# Fitting a nanobody to a STAS-like domain

A phenylalanine sits in a loop of our target, a STAS-like domain-containing protein from Neisseriales, and offers its ring to a nanobody. Every structure and binding effect described here is a computational prediction, not a measurement.

Target sequence: MKMISIAKDFTDTPAGRFGDYSGSKFRDSLLIPALQDNDTVTVDLSDVIGFGSSFLEEAFGGLIRGGFTEDELKKSLKITGGLSVYTSRIWQYISDAERRRRA

Starting nanobody: QVQLVESGGGLVQAGGSLRLSCAASGFTISIYYMGWYRQAPGKEREFVAAIDWDTGDTYYADSVKGRFTISRDNAKNTVYLQMNSLKPEDTAVYYCAVQQPPSSKKPGFSYYWGQGTQVTVSS

Here is the predicted structure of the unmutated complex.
């Protein structure tokens, strides 16, 4: 099991799709490598001021675009900490990206 | 193999304009995003602008919003960056970038970069 704290391992002020503190940077630098190397990865949302839709969609919906399936992620990806609304948005973005891939 | 060819760089006075072009060739799969990054001497490469190839949605760094416009010609696999109201701090090598789906069964994106075009804005 691998733990990733967004606040501790990346930034406490994540923002946007592109740039140094963005969803694509988090996804490519931390999240995808962790998912490839571990059976399960837990992402801890604690201690981040807030999450924008662009950051969350690019980081997590972008996993589908990057070659994961929703079924794989349901088994391997866990979200903890922060507000439950962010966890719900993350899984909605993953589901939406899976639907778009199938279309 | 993917090739990216930038053009349109040069020397311009502050307040002036330049239009960069980037033509992409050699693709066997679709493009997710195409866009521009820049690197000034002694600084890290930074994001400038990108366009979602499927939807046409555009994204800009705060430092260029209102001055730069990204556009595309899908038929030519070409992206353009119109740079207006140029400032000396826009001086950098501008790199075209393409993000594609994974080229193998292994997850991850394929990123391709041009060789860069110099933009110099004199005061």
């Amino acid at each position: 099991m691998k733990m990733i704290s967004i606040a501790k391992d990346f930034t406490d002020t994540p923002a946007g799709r592109f740039g140094d503190y963005s969803g694509s940077k988090f996804r490519d630098s931390l999240l995808i490598p962790a998912l490839q190397d571990n059976d399960t990865v837990t992402v801890d949302l604690s201690d981040v001021i807030g999450f924008g839709s662009s950051f969350l969609e690019e980081a997590f919906g972008g996993l589908i675009r990057g070659g994961f399936t929703e079924d794989e992620l349901k088994k391997s990806l866990k979200i903890t900490g922060g507000l439950s609304v962010y966890t719900s948005r993350i899984w909605q973005y993953i589901s939406d990206a899976e639907r778009r891939r199938r279309a | 193999q993917v090739q990216l060819v930038e053009s349109g760089g040069g020397l311009v006075q502050a307040g002036g304009s330049l239009r960069l072009s980037c033509a992409a060739s050699g693709f066997t799969i679709s493009i997710y995003y195409m866009g521009w990054y820049r690197q000034a001497p002694g600084k890290e490469r930074e994001f400038v602008a990108a366009i979602d190839w499927d939807t046409g949605d555009t994204y800009y760094a705060d430092s260029v919003k209102g001055r730069f416009t990204i556009s595309r010609d899908n038929a030519k696999n070409t992206v353009y960056l119109q740079m207006n109201s140029l400032k000396p701090e826009d001086t950098a090598v501008y790199y075209c970038a393409v993000q594609q789906p994974p080229s193998s069964k292994k997850p991850g994106f394929s990123y391709y970069w041009g060789q860069g075009t110099q933009v110099t804005v004199s005061s």

Numbering runs sequentially along each chain, with no antibody scheme. That phenylalanine is the target's Phe18, and the binder surrounds it with Tyr33, Phe47, Ala50 and Tyr59. Nearby, the binder's CDR3 loop lies across the target's helical residues Arg27, Asp28, Ile32, Arg65 and Gly66.

Each mutant is compared with the working design, the best so far. Its swaps, all in the binder, carry forward only if it does better.

## 1. Y33I and Y59I

Y33I and Y59I are predicted to weaken binding greatly. In CDR1, Tyr33 rests against the target's Phe18 and hydrogen-bonds to Glu58, while Tyr59 in CDR2 lies against Arg17 and Phe18. Isoleucine keeps their greasy character but has neither ring nor hydroxyl, which may explain why the mutant has no reliable placement on the target.

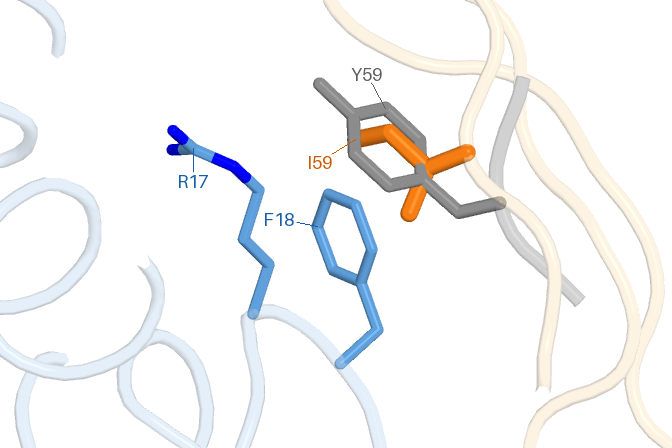
Y59I beside the target's Arg17 and Phe18, with the old side chain gray, the new one orange and target residues blue. The close-ups each come from a single predicted structure, whose polar contacts are dashed; the description keeps to bonds found in a majority of the models.

## 2. Y32S and K106N

After Y32S and K106N, predicted binding is sharply reduced. Tyr32 in CDR1 leans on the target's Arg65 and hydrogen-bonds to its backbone, whereas Lys106 in CDR3 only grazes Gln36. No dependable complex emerges. Serine retains a hydroxyl on a much shorter side chain, so lost reach is a plausible cause.

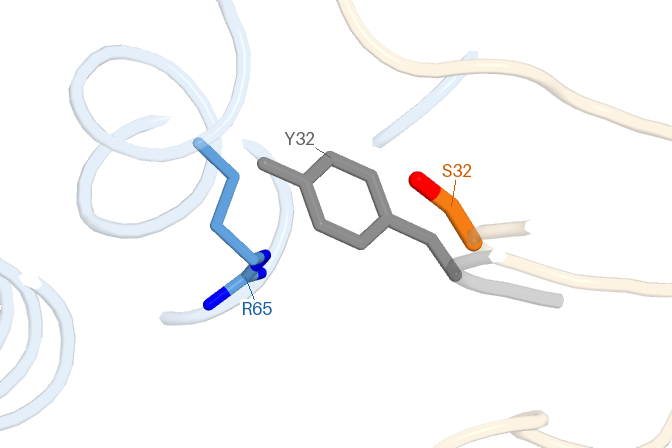
Y32S near the target's Arg65.

## 3. Q99E and P107W

The prediction flags Q99E and P107W as a large affinity loss. Both lie in CDR3. Gln99 brushes the target's Arg27, and Pro107 touches Phe68 while its backbone hydrogen-bonds to Gln36. Glutamate might seem to suit an arginine, yet the mutant's position is uncertain. Replacing compact, rigid proline with bulky tryptophan may disturb the loop.

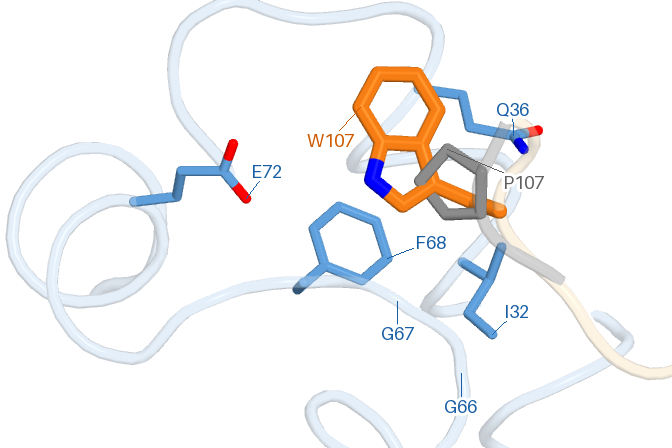
P107W among the target's Ile32, Gln36, Gly66 and Phe68.

## 4. Y32I and Y59K

Y32I and Y59K yield a much looser binder in the model. Ile32 loses the tyrosine's hold on the target's Arg65 and finds no lasting partner. Lys59 still lies against Arg17 and Phe18, but brings a positive charge close to the arginine's own. Lost contact and repulsion probably both contribute.

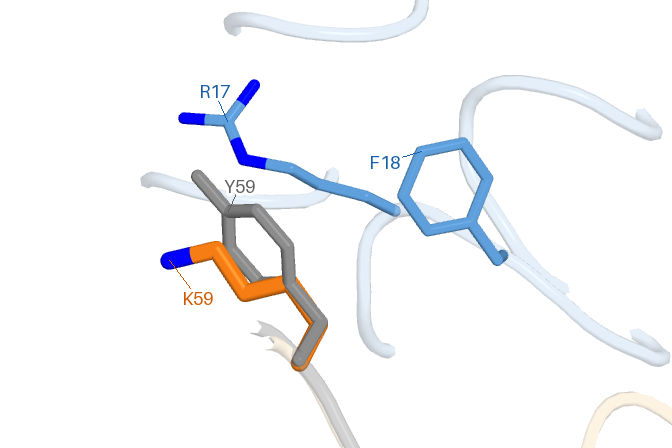
Y59K beside the target's Arg17 and Phe18.

## 5. I29L and F109I

I29L and F109I are predicted to strengthen binding. Position 29 in CDR1 makes no sustained target contact with either side chain. In CDR3, Phe109 touches the target's Arg27, Ile32, Arg65 and Gly66, while Ile109 keeps to the arginines.

A smaller branched group may fit their hydrocarbon stems more comfortably, though Leu29 could also help indirectly by shaping CDR1. Both swaps enter the working design.

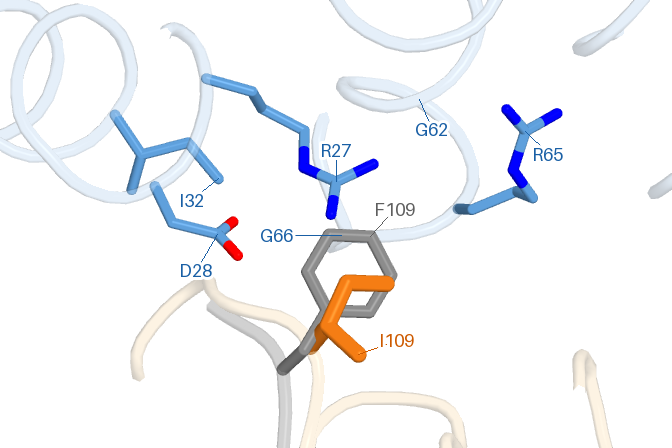
F109I among the target's Arg27, Ile32, Arg65 and Gly66.

## 6. Y59I and Y111H

With Y59I and Y111H, modelled binding falls steeply. Tyr111 in CDR3 rests on the target's Asp28 and hydrogen-bonds to it. Histidine can donate such a bond too, but is shorter, and Ile59 again removes the ring beside Arg17 and Phe18. Either could explain why no convincing arrangement appears.

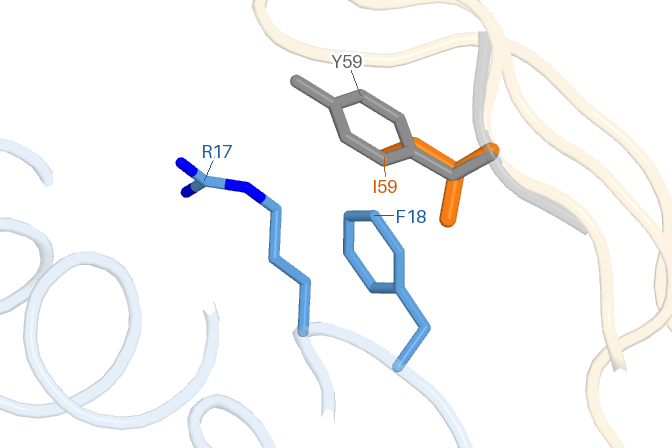
Y59I near the target's Arg17 and Phe18, with the mutant laid onto the earlier pose.

## 7. P102G and S103K

For P102G and S103K, a large affinity loss is expected. In CDR3, Pro102 sits against the target's Gly66, and Ser103 has no regular partner. Gly102 gains a backbone hydrogen bond with the backbone of Arg65, while Lys103 just skims Gly66 and Gly67.

Elsewhere, the binder's Ile109 leaves Arg65, and its Glu44 approaches the target's like-charged Asp20. A more flexible loop may let the interface shift at a cost the new bond cannot repay.

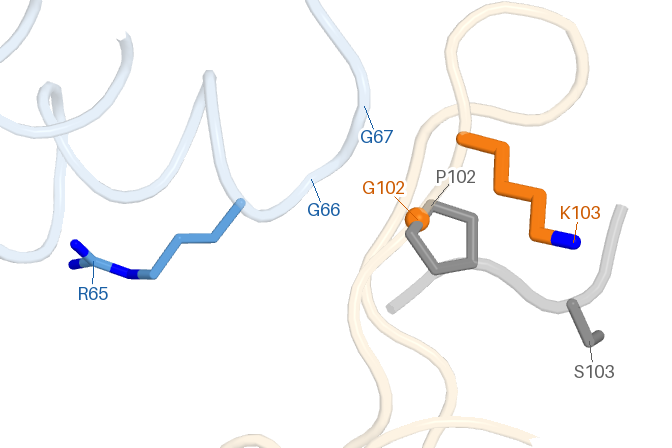
P102G and S103K beside the target's Arg65, Gly66 and Gly67.

## 8. Y59Q and Y111N

Y59Q and Y111N give a far weaker predicted binder. Amides replace the tyrosines that meet the target's Arg17 and Phe18 on one side and Asp28 on the other. They can form hydrogen bonds but lack a ring's broad surface, perhaps explaining why the mutant cannot be placed with confidence.

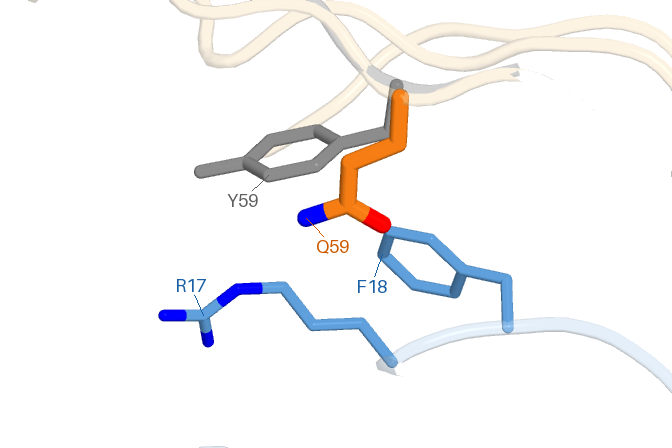
Y59Q near the target's Arg17 and Phe18, with the mutant superimposed on the earlier pose.

## 9. Y59L and P102A

Y59L and P102A weaken computed binding severely. Leu59 preserves contact with the target's Arg17 and Phe18. Ala102 stays against Gly66 and adds a backbone hydrogen bond to Arg65, using an amide hydrogen that proline lacks.

CDR1 also changes partners. The binder's Tyr33 loses its bond to Glu58, while Tyr32 takes up Glu58 and trades its bond to the Arg65 backbone for another with that residue. The local contacts do not explain the loss, but this rearrangement might.

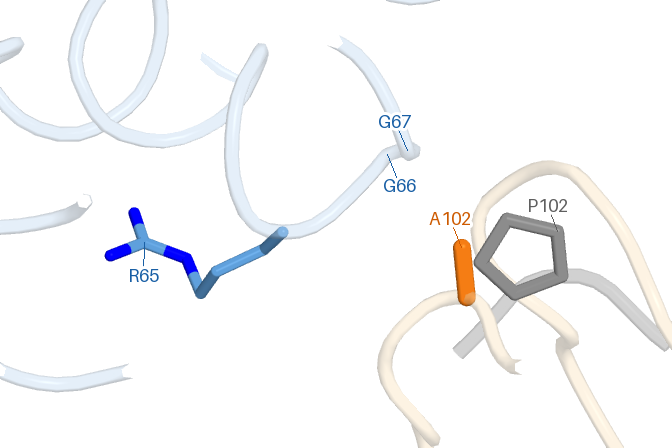
P102A beside the target's Arg65, Gly66 and Gly67.

## 10. Y33E and Y59F

Following Y33E and Y59F, predicted binding is greatly reduced. The nanobody now docks differently. Glu33 hydrogen-bonds to the target's Ser53 and forms a salt bridge with Arg89, while Phe59 meets Ser53, Glu57 and Tyr93. Both have left Phe18. In the old position, Glu33 would face the target's negative Glu58, a likely reason for the move.

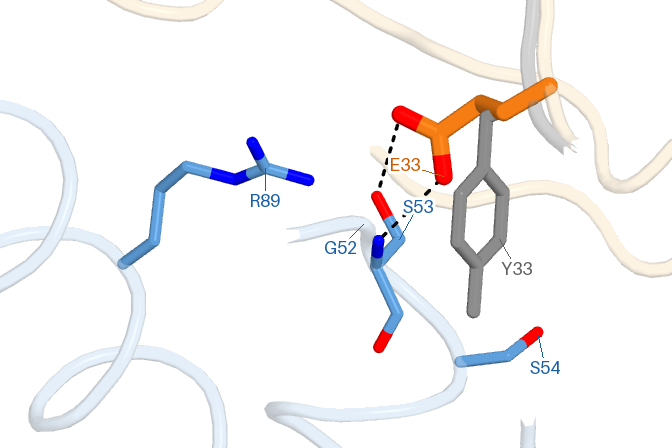
Y33E near the target's Ser53 and Arg89, with the old binder laid onto the new pose.

## 11. P107V and G108N

P107V and G108N register as a large predicted drop in affinity. Pro107 nestles against the target's Gln36 and Phe68, and its CDR3 neighbour Gly108 hydrogen-bonds to Gly66, backbone to backbone. Proline restricts a chain, while glycine permits unusual bends and close approach. The mutant has no well-defined docking, suggesting that this stretch depends on one or both properties.

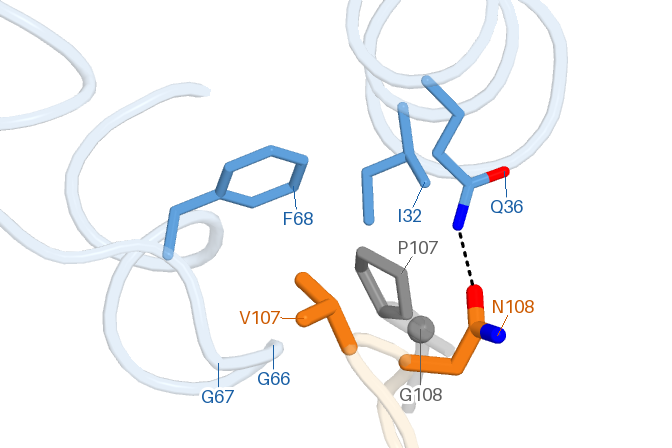
P107V and G108N near the target's Gln36, Gly66 and Phe68.

## 12. Y32F and Y33W

Applied together, Y32F and Y33W are expected to loosen binding greatly. Both positions stay aromatic, yet no trustworthy complex results. Phe32 has no hydroxyl to offer the backbone of the target's Arg65. Trp33 is larger and moves the hydrogen-bond donor, which may spoil the fit against Phe18 and Glu58.

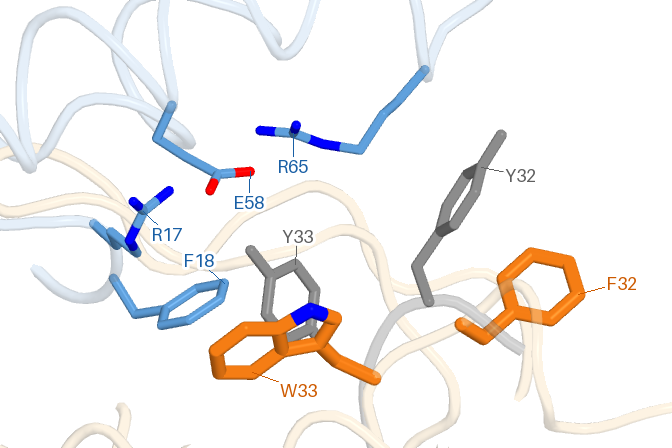
Y32F and Y33W near the target's Phe18, Glu58 and Arg65, with the mutant laid onto the earlier pose.

## 13. Y32M and Y111F

Y32M and Y111F are modelled to weaken binding drastically. Both remain hydrophobic, but neither side chain can donate the hydrogen bond its tyrosine makes, to the target's Arg65 backbone or to Asp28 respectively. The mutant's placement is unresolved, hinting that nonpolar contact alone is insufficient at one or both sites.

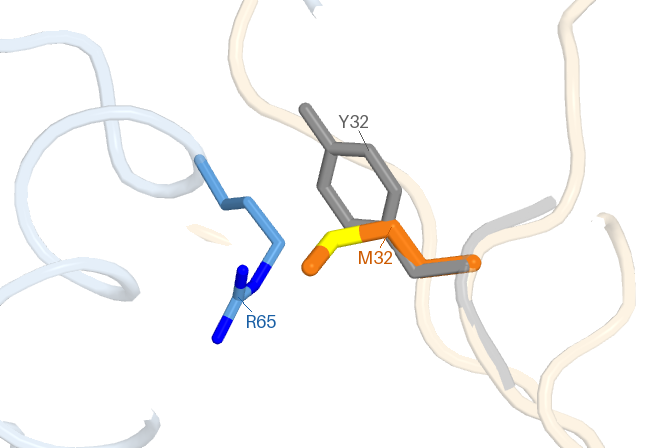
Y32M near the target's Arg65, with the mutant overlaid on the earlier pose.

## 14. S30P and Y32W

After S30P and Y32W, predicted binding is improved. Trp32, like the tyrosine, lies against the target's Arg65 and hydrogen-bonds to its backbone. Its indole combines a broader surface with an NH donor, a pairing that serine, isoleucine, phenylalanine and methionine all lack.

Position 30 stays clear of the target, though proline may stiffen CDR1, so the credit cannot be divided. Both swaps join the working design.

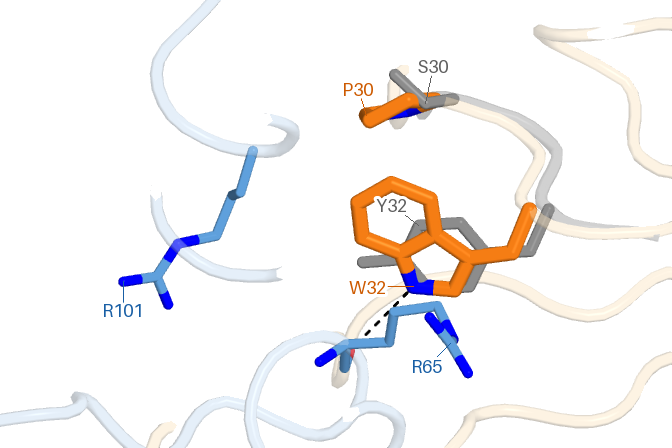
Y32W and S30P, with the target's Arg65 and Arg101.

## 15. I109S and Y111S

The forecast for I109S and Y111S is a large affinity loss. In the working design, Ile109 touches the target's Arg27, Arg65 and Gly66, and Tyr111 hydrogen-bonds to Arg27 and Asp28. Small polar serines probably leave this surface uncovered, and no credible binding arrangement remains.

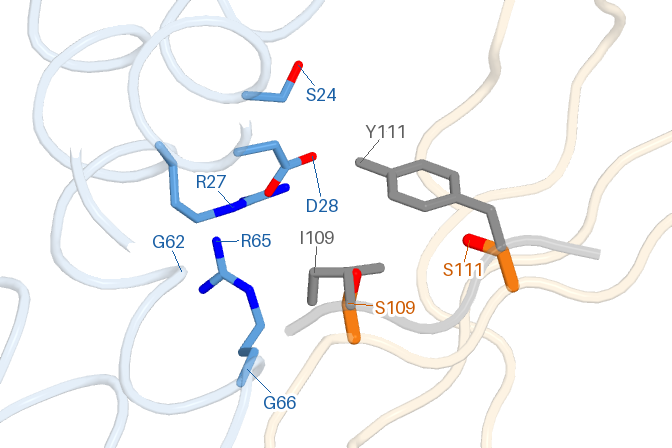
I109S and Y111S near the target's Arg27, Asp28, Arg65 and Gly66.

## 16. A50Y and K106Y

A50Y and K106Y produce a much looser binder by prediction. Ala50 in CDR2 already touches the target's Phe18 with just a methyl group, and Lys106 now rests along Gln36. The mutant finds no clear seat. Tyr50 may fill the space that Phe18 needs, although Tyr106 could share the blame.

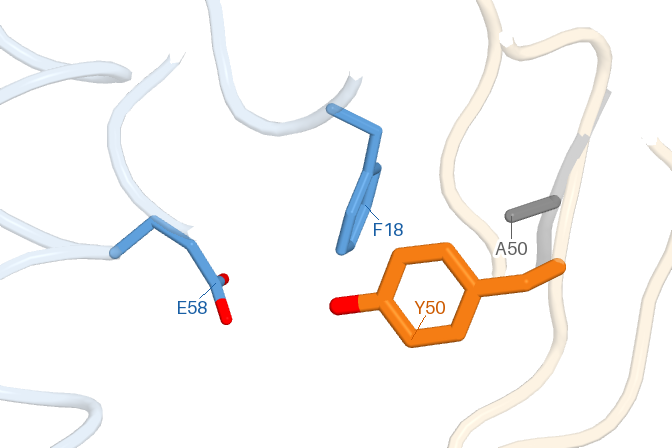
A50Y near the target's Phe18 and Glu58.

## 17. P107R and G108W

P107R and G108W are computed to weaken binding greatly. Large side chains replace the compact pair that meets the target's Gln36, Phe68 and Gly66. As with valine and asparagine here, the docking is uncertain, consistent with a loop that needs its original shape.

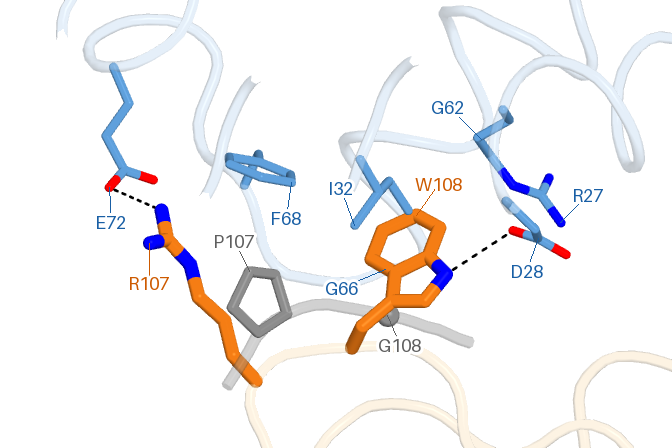
P107R and G108W near the target's Ile32, Gly66 and Phe68.

## 18. Q99E and Y111L

With Q99E and Y111L, expected binding is far lower. Gln99 only lightly touches the target's Phe18 and Arg27, whereas Tyr111 hydrogen-bonds to Arg27 and Asp28. Leucine cannot supply those bonds, and Glu99 adds a charge at the interface. Either may account for the lack of a reliable complex.

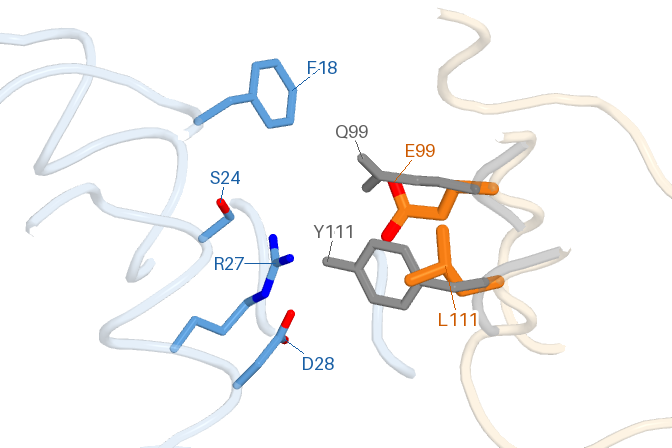
Y111L and Q99E near the target's Phe18, Arg27 and Asp28, with the mutant laid onto the earlier pose.

## What this target wants

The best design is mutant 14, carrying I29L, S30P, Y32W and F109I. It is predicted to bind far better than the start, with a confidently modelled interface.

Final nanobody: QVQLVESGGGLVQAGGSLRLSCAASGFTLPIWYMGWYRQAPGKEREFVAAIDWDTGDTYYADSVKGRFTISRDNAKNTVYLQMNSLKPEDTAVYYCAVQQPPSSKKPGISYYWGQGTQVTVSS

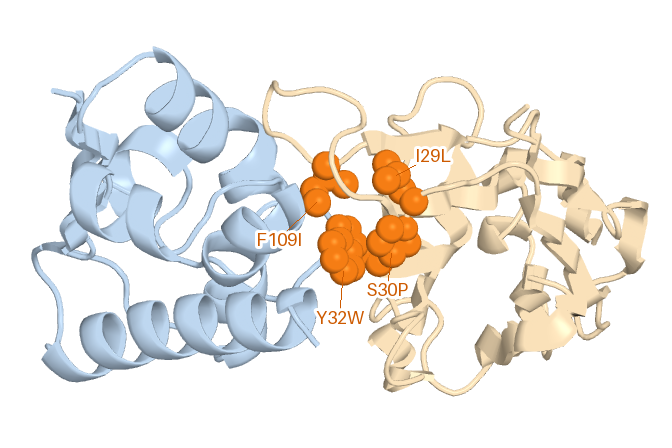
The final complex, with the target pale blue, the binder pale orange and the changed side chains as orange spheres.

Because every swap comes paired, these lessons are inferences. Around the target's Phe18, the predictions favor the binder's Tyr33 and Tyr59, with a small Ala50 and the framework's Phe47, which is never varied. In the final model, both tyrosines hydrogen-bond to Arg17, and Tyr33 also to Glu58. The binder's Asp52 and Asp54, likewise untested, form salt bridges with the target's Arg100.

Against the target's Arg65, the predictions favor a large ring with a hydrogen-bond donor at binder position 32, ideally tryptophan, here accompanied by Pro30. In CDR3 they favor Pro102, Pro107 and Gly108 for loop shape, hydrophobic Ile109 against the target's arginines, and Tyr111 bonding to Arg27 and Asp28.

They disfavor like charges facing the target's Arg17 or Glu58, added bulk at binder positions 50, 107 and 108, and swaps that strip an interface tyrosine of its ring or its ability to donate a hydrogen bond.